The starting design was a 66-residue minibinder modelled against a dTTP/UTP pyrophosphatase from the Terrabacteria group. Its second strand ran along a strand of the target, while its first helix and the following loop rested against the neighboring surface. All structures and binding effects here were predicted rather than measured, and may be mistaken.

Target sequence: MKIVLASSSPRRQQLLELIGLTFTIVVSQIEEDNAKDLPPHELAIGQARDKAMDVSKQVAGDAVVIGADTIVVLDGKVFGKPVDRQDAVRMLIALAGREHTVISGVAVVRGGRVFTGFSATAVTLRPLSAAQIERYVDTGEPMDKAGAYAIQGQGTLLVESINGCYNNVVGLPLVLLSKLLGQAGVELL

Starting binder: DIEEVEEEVIVSSEEEVERAVRRFLKKVVPNNEYKPGEEVIVDAEENKKTGTYRVRMKGQRRRKHQ

Backbone model:
Amino acid sequence: MKIVLASSSPRRQQLLELIGLTFTIVVSQIEEDNAKDLPPHELAIGQARDKAMDVSKQVAGDAVVIGADTIVVLDGKVFGKPVDRQDAVRMLIALAGREHTVISGVAVVRGGRVFTGFSATAVTLRPLSAAQIERYVDTGEPMDKAGAYAIQGQGTLLVESINGCYNNVVGLPLVLLSKLLGQAGVELL
Amino acid sequence: DIEEVEEEVIVSSEEEVERAVRRFLKKVVPNNEYKPGEEVIVDAEENKKTGTYRVRMKGQRRRKHQ
């Protein structure tokens, strides 16, 4: 039995390493589309499942394939990765001083079994001035992050509080993942 | 008040699996409103001998008041 991460995200790789898993990476050929007109949790679950299923067809033998997708939701709107600097600034202006929801979908695929789920965490960013936002965006850190911020790194200074799973906000809710892995026959703690 | 919700269904296609999951999600995430720390789990297993799918779904919902 081998574990495969269907994600190129360095943060997800680091989280799996943190919990001591031995795994390989196979990146899905499926294009992400978080702009579909679906409820946010359905988008996250579907994208996670589709990526895991795609990779599961590419690997041989008894493999456990992990897929994930993380989105930021405010006022029913999905915030993805910023397309440029101006988009990152716009996202942070919208999120600053408010509570939003981070939703990750997770999929575990083994043989003919598909285990999926989502995790939702409430995140509050502190109030931010335009100058503070510009300085953070100029670090470059926002550009590969849903919602244009990271709870790790320099973006940790923006997060006033969370209610829910911290690792969900990082990009992979490890407690949810451990439950799905357990159902697939992979016991961690 | 939060209560655990579990459902299990047997269906005959991947499309029916998706519909069953969507129906369940509407029960546990009404109006797309999320509870902090909320988790939902879906287990779908294909029985290749019968061509059917067993779908187990677990989540949480706020207790209804009459």

Binder residues G37, E38, V40, V42, A44 and E46 made backbone hydrogen bonds along target residues G112 to A120. Binder I41 lay against the target's helical L176, K179 and L180. Binder E39 formed a salt bridge with target K179, as did binder D43 and E45 with target R113. From the binder's loop, Y34 hydrogen-bonded to target H41 and nestled among target T101, I103, F118 and A120. Each round was compared with the parent sequence, the best design up to that point.

Round 1 introduced P36I/I41K, which was computed to be strongly unfavorable. Isoleucine at 36 added a contact with target T121, but lysine at 41 lost the one with target K179, and binder E38 lost its backbone hydrogen bond. A positive charge beside two leucines and another lysine was a plausible cause, although the two substitutions were not separated.

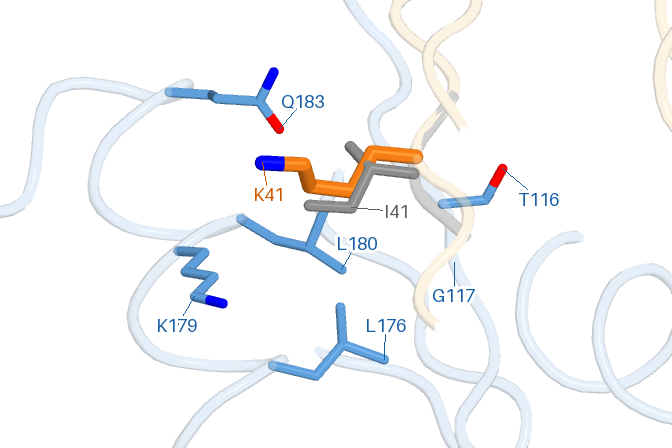
I41K is shown near target L176, K179 and L180, with the old side chain gray, the new one orange and target residues blue. Each close-up shows one of several predicted models, with close polar atoms joined by dashes; the description keeps to bonds found in a majority of the models.

In round 2, Y34R/D43Q was computed to be highly unfavorable. The variant could not be placed reliably on the target, so its contacts were unknown. Arginine may have suited the tyrosine's largely nonpolar site poorly, and glutamine lacked the charge that had paired with target R113.

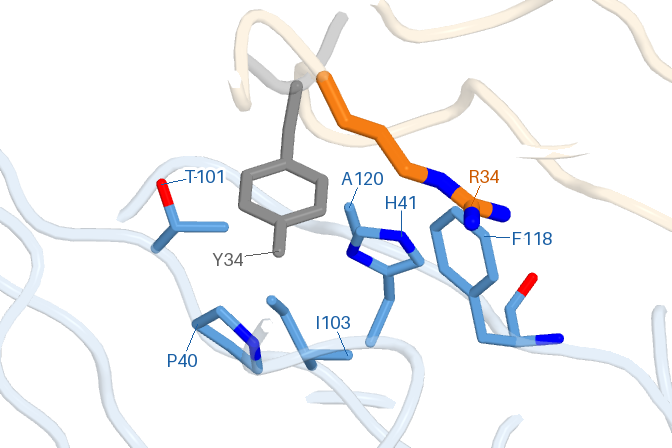
Y34R is overlaid on the parent's pose beside target H41, I103 and F118.

The substitutions of round 3, P36V/V40I, were computed to be unfavorable. Valine at 36 kept the proline's contact with target N163 but not with A122. Isoleucine at 40 still touched target F118 but lost the backbone hydrogen bond to it, suggesting disturbed strand pairing.

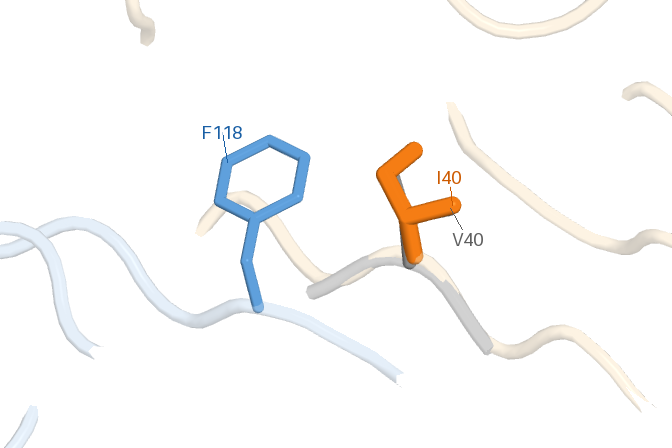
V40I is shown beside target F118.

Round 4 paired E38I/I41H and was computed to be unfavorable. Position 38 exchanged its backbone hydrogen bond to target A120 for simple packing. Histidine at 41 reached target K179 but neither L176 nor L180, as might be expected of a polar ring facing leucines.

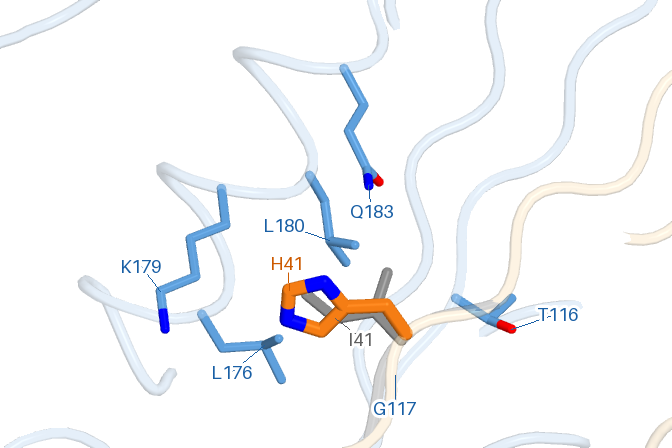
I41H is shown with target L176, K179, L180 and Q183.

For Y34I/D43A, in round 5, the computed effect was about neutral, and the parent sequence stayed. Isoleucine kept contact with target H41 and I103 without the tyrosine's hydrogen bonds, while alanine touched target F115 but gave up the salt bridge to R113. Binder N32 gained a contact with target H41. The lost polar interactions appeared dispensable, at least in this combination.

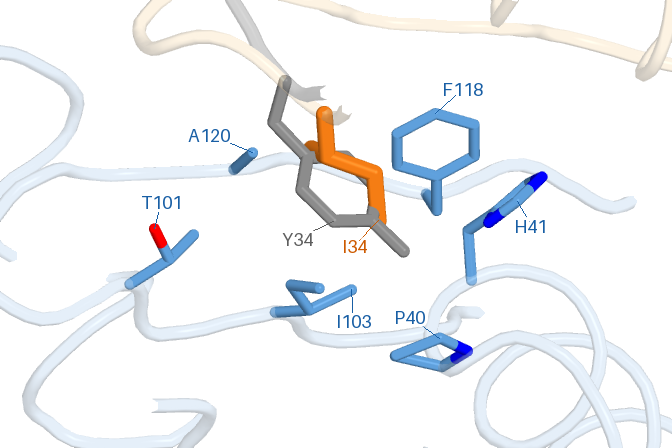
Y34I is shown among target H41, T101, I103, F118 and A120.

Round 6 tested P36N/E38Q, which was computed to make little difference and was not kept. Asparagine lost contact with target A122, while glutamine preserved both the packing against target F118 and the backbone bond to A120. Position 38 therefore seemed not to need a negative charge.

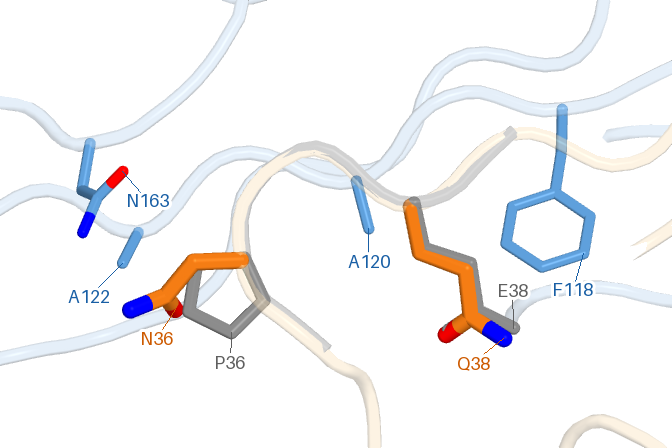
P36N/E38Q is shown with target F118, A120, A122 and N163.

Y34M/E39L followed in round 7 and was computed to be markedly unfavorable. Methionine retained much of the tyrosine's packing but none of its hydrogen bonds. Leucine touched target L176 and K179 without a salt bridge, and binder E38 lost its hold on target F118 and A120. Since round 5 had tolerated losing the tyrosine, the missing salt bridge was a reasonable suspect, though methionine could also have contributed.

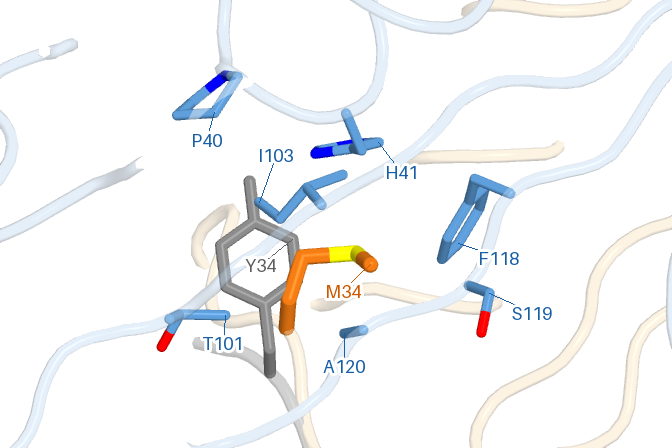
Y34M is shown among target H41, I103, F118 and A120.

In round 8, the computed effect of I41W/E45M was strongly unfavorable. Tryptophan contacted target Q183 instead of L180, perhaps because it was too bulky to sit where isoleucine had. Methionine remained against target R113 but could not pair with its charge. Either change could have been costly.

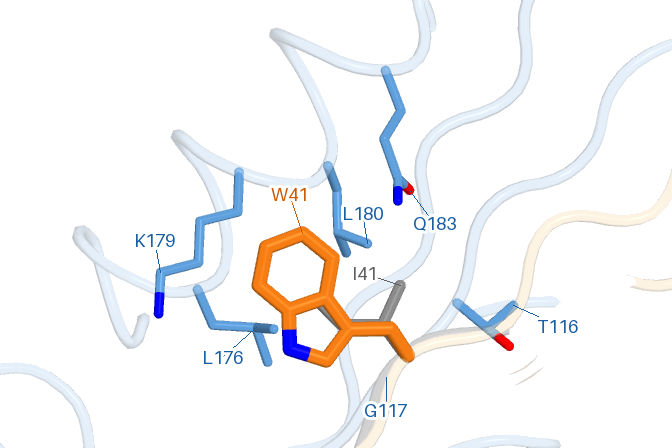
I41W is shown beside target L176, K179, L180 and Q183.

Round 9 brought V29Q/I41E, computed to be very unfavorable. No dependable binding arrangement emerged. In the parent sequence, V29 had touched target H41 and F118, and I41 the target's leucines, so making both side chains polar probably removed useful hydrophobic packing.

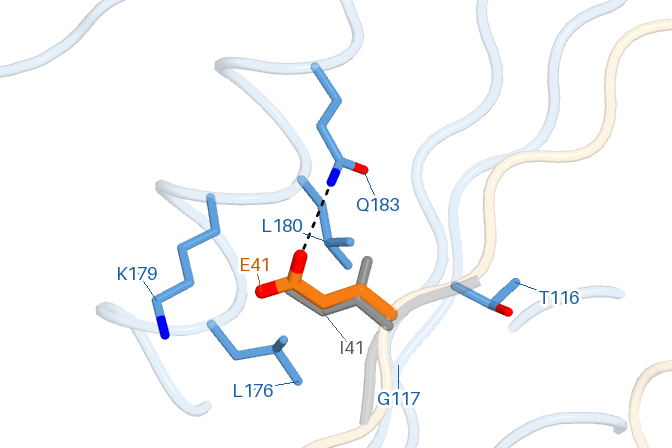
I41E is shown with target L176, K179 and L180.

Round 10 introduced E38D/A44V, which was computed to be favorable and became the parent sequence. Both positions kept their contacts, 38 with target F118 and A120, and 44 with the backbone of target V114. Elsewhere, binder L25 gained contacts with target E42, I45 and F118, while binder Y34 lost its contact with F118. Valine's preference for strands or the closer helix packing may have helped, but neither substitution was tested alone.

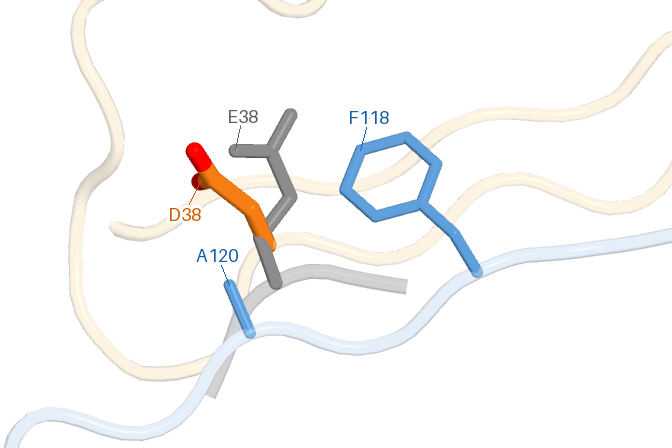
E38D is shown beside target F118 and A120.

L25F/D43L, in round 11, was computed to be unfavorable. Phenylalanine lacked the leucine's contact with target F118. Leucine at 43 lay against target R113 and F115, but the salt bridges from binder positions 43 and 45 both disappeared. Poorer fit around target F118, which binder D38 also left, may have added to the loss of charge pairing.

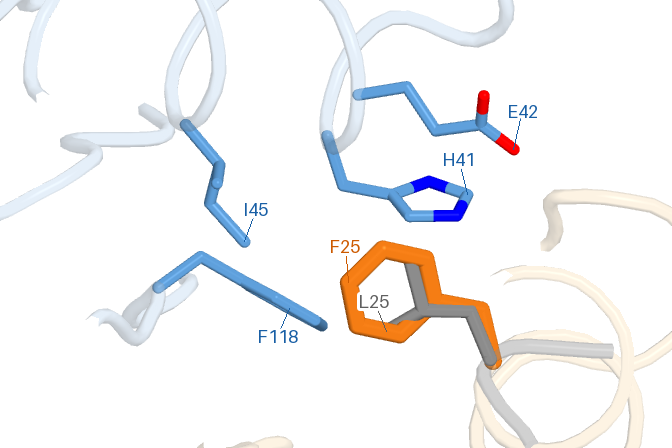
L25F is shown with target H41, E42, I45 and F118.

Round 12 combined K35F/E45I, with an unfavorable computed result. Position 35 only grazed target A120 before and after. Isoleucine at 45 kept contact with target R113 but lost the salt bridge, and binder L25 and D38 both lost contact with target F118, although binder Y34 regained it. The added nonpolar surface apparently offered little in return.

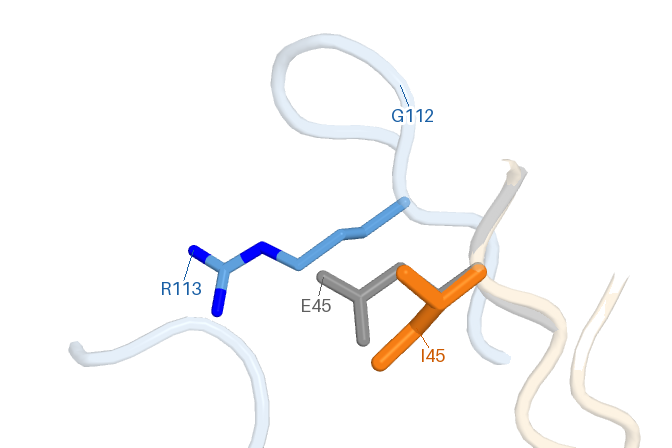
E45I is shown next to target G112 and R113.

In round 13, K35M/D38Q was computed to be favorable, and both substitutions were carried forward. Methionine remained at the fringe of the interface, and glutamine kept the aspartate's contacts with target F118 and A120. Binder Y34 regained target F118 and lost P40, while binder L25 lost target I45 and F118. These contacts did not clearly explain the gain.

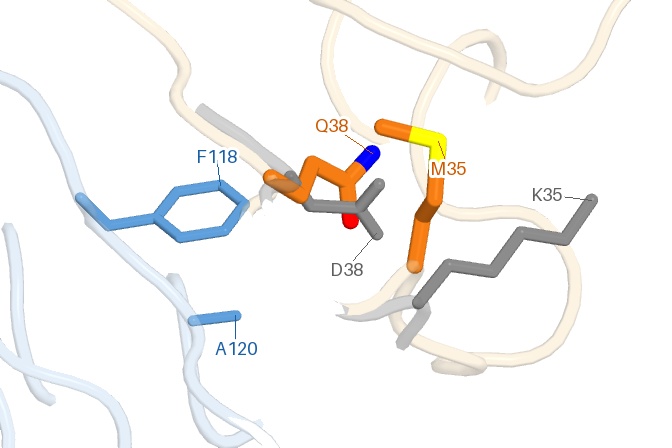
K35M/D38Q is shown with target F118 and A120.

The round 14 pair, M35R/D43E, was computed to be roughly neutral and was not adopted. Arginine scarcely reached target A120. Glutamate still touched target F115, but neither it nor binder E45 formed a salt bridge with target R113. Losing those bridges thus did not always carry a predicted penalty.

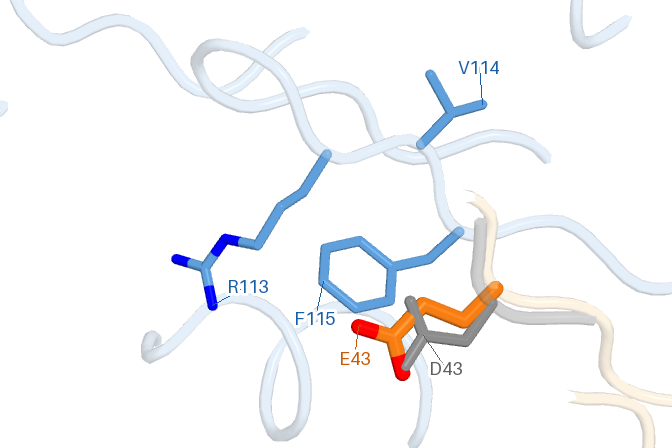
D43E is shown beside target R113, V114 and F115.

Round 15 tested M35I/V42I, which was computed to be favorable and was retained. Position 35 still only brushed target A120, and position 42 kept its backbone hydrogen bond to target T116. Isoleucine preserved valine's strand-friendly branching with slightly more bulk, but the unchanged contacts left the improvement unexplained.

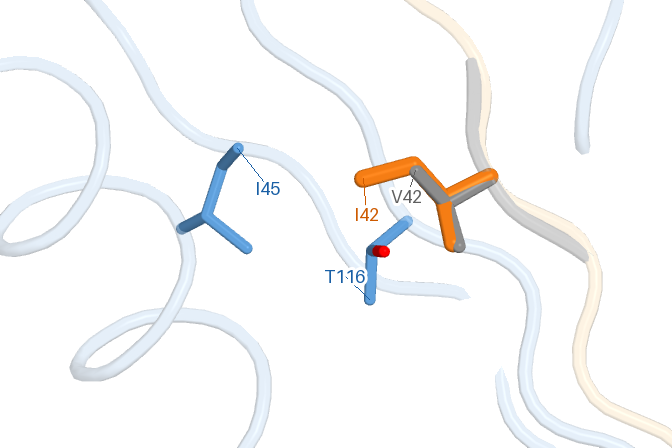
V42I is shown near target I45 and T116.

The best design overall came from round 15 and carried K35I/E38Q/V42I/A44V relative to the start. It was computed to be far more favorable than the starting design, with a confidently predicted interface.

Final binder: DIEEVEEEVIVSSEEEVERAVRRFLKKVVPNNEYIPGQEVIIDVEENKKTGTYRVRMKGQRRRKHQ

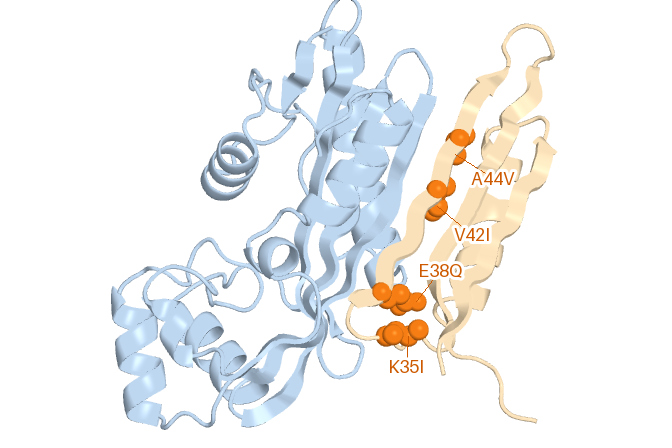
The final complex is shown with the target pale blue, the binder pale orange and the side chains that differ from the start as orange spheres.

The predictions favored a binder whose strand stayed paired with the target's strand from V114 to A120, with branched nonpolar residues at binder positions 40, 42 and 44 (valine, isoleucine and valine). They favored isoleucine at binder 41 against target L176 and L180; every variant with a charged, polar or bulkier residue there fared worse, though each carried a second substitution. Acidic residues at binder 39 and 45, facing target K179 and R113, were the safer choices, whereas binder 43 was more permissive.

Around target H41 and F118, the best models kept binder L25, V29 and Y34, although isoleucine at 34 was tolerated in one pairing. They had a polar residue at binder 38 that preserved the backbone bond to target A120, and methionine or isoleucine at the peripheral position 35. The changes to avoid, by these predictions, were those that placed charge in the nonpolar sites, added aromatic bulk at binder 25 or 41, or loosened the pairing of the strands.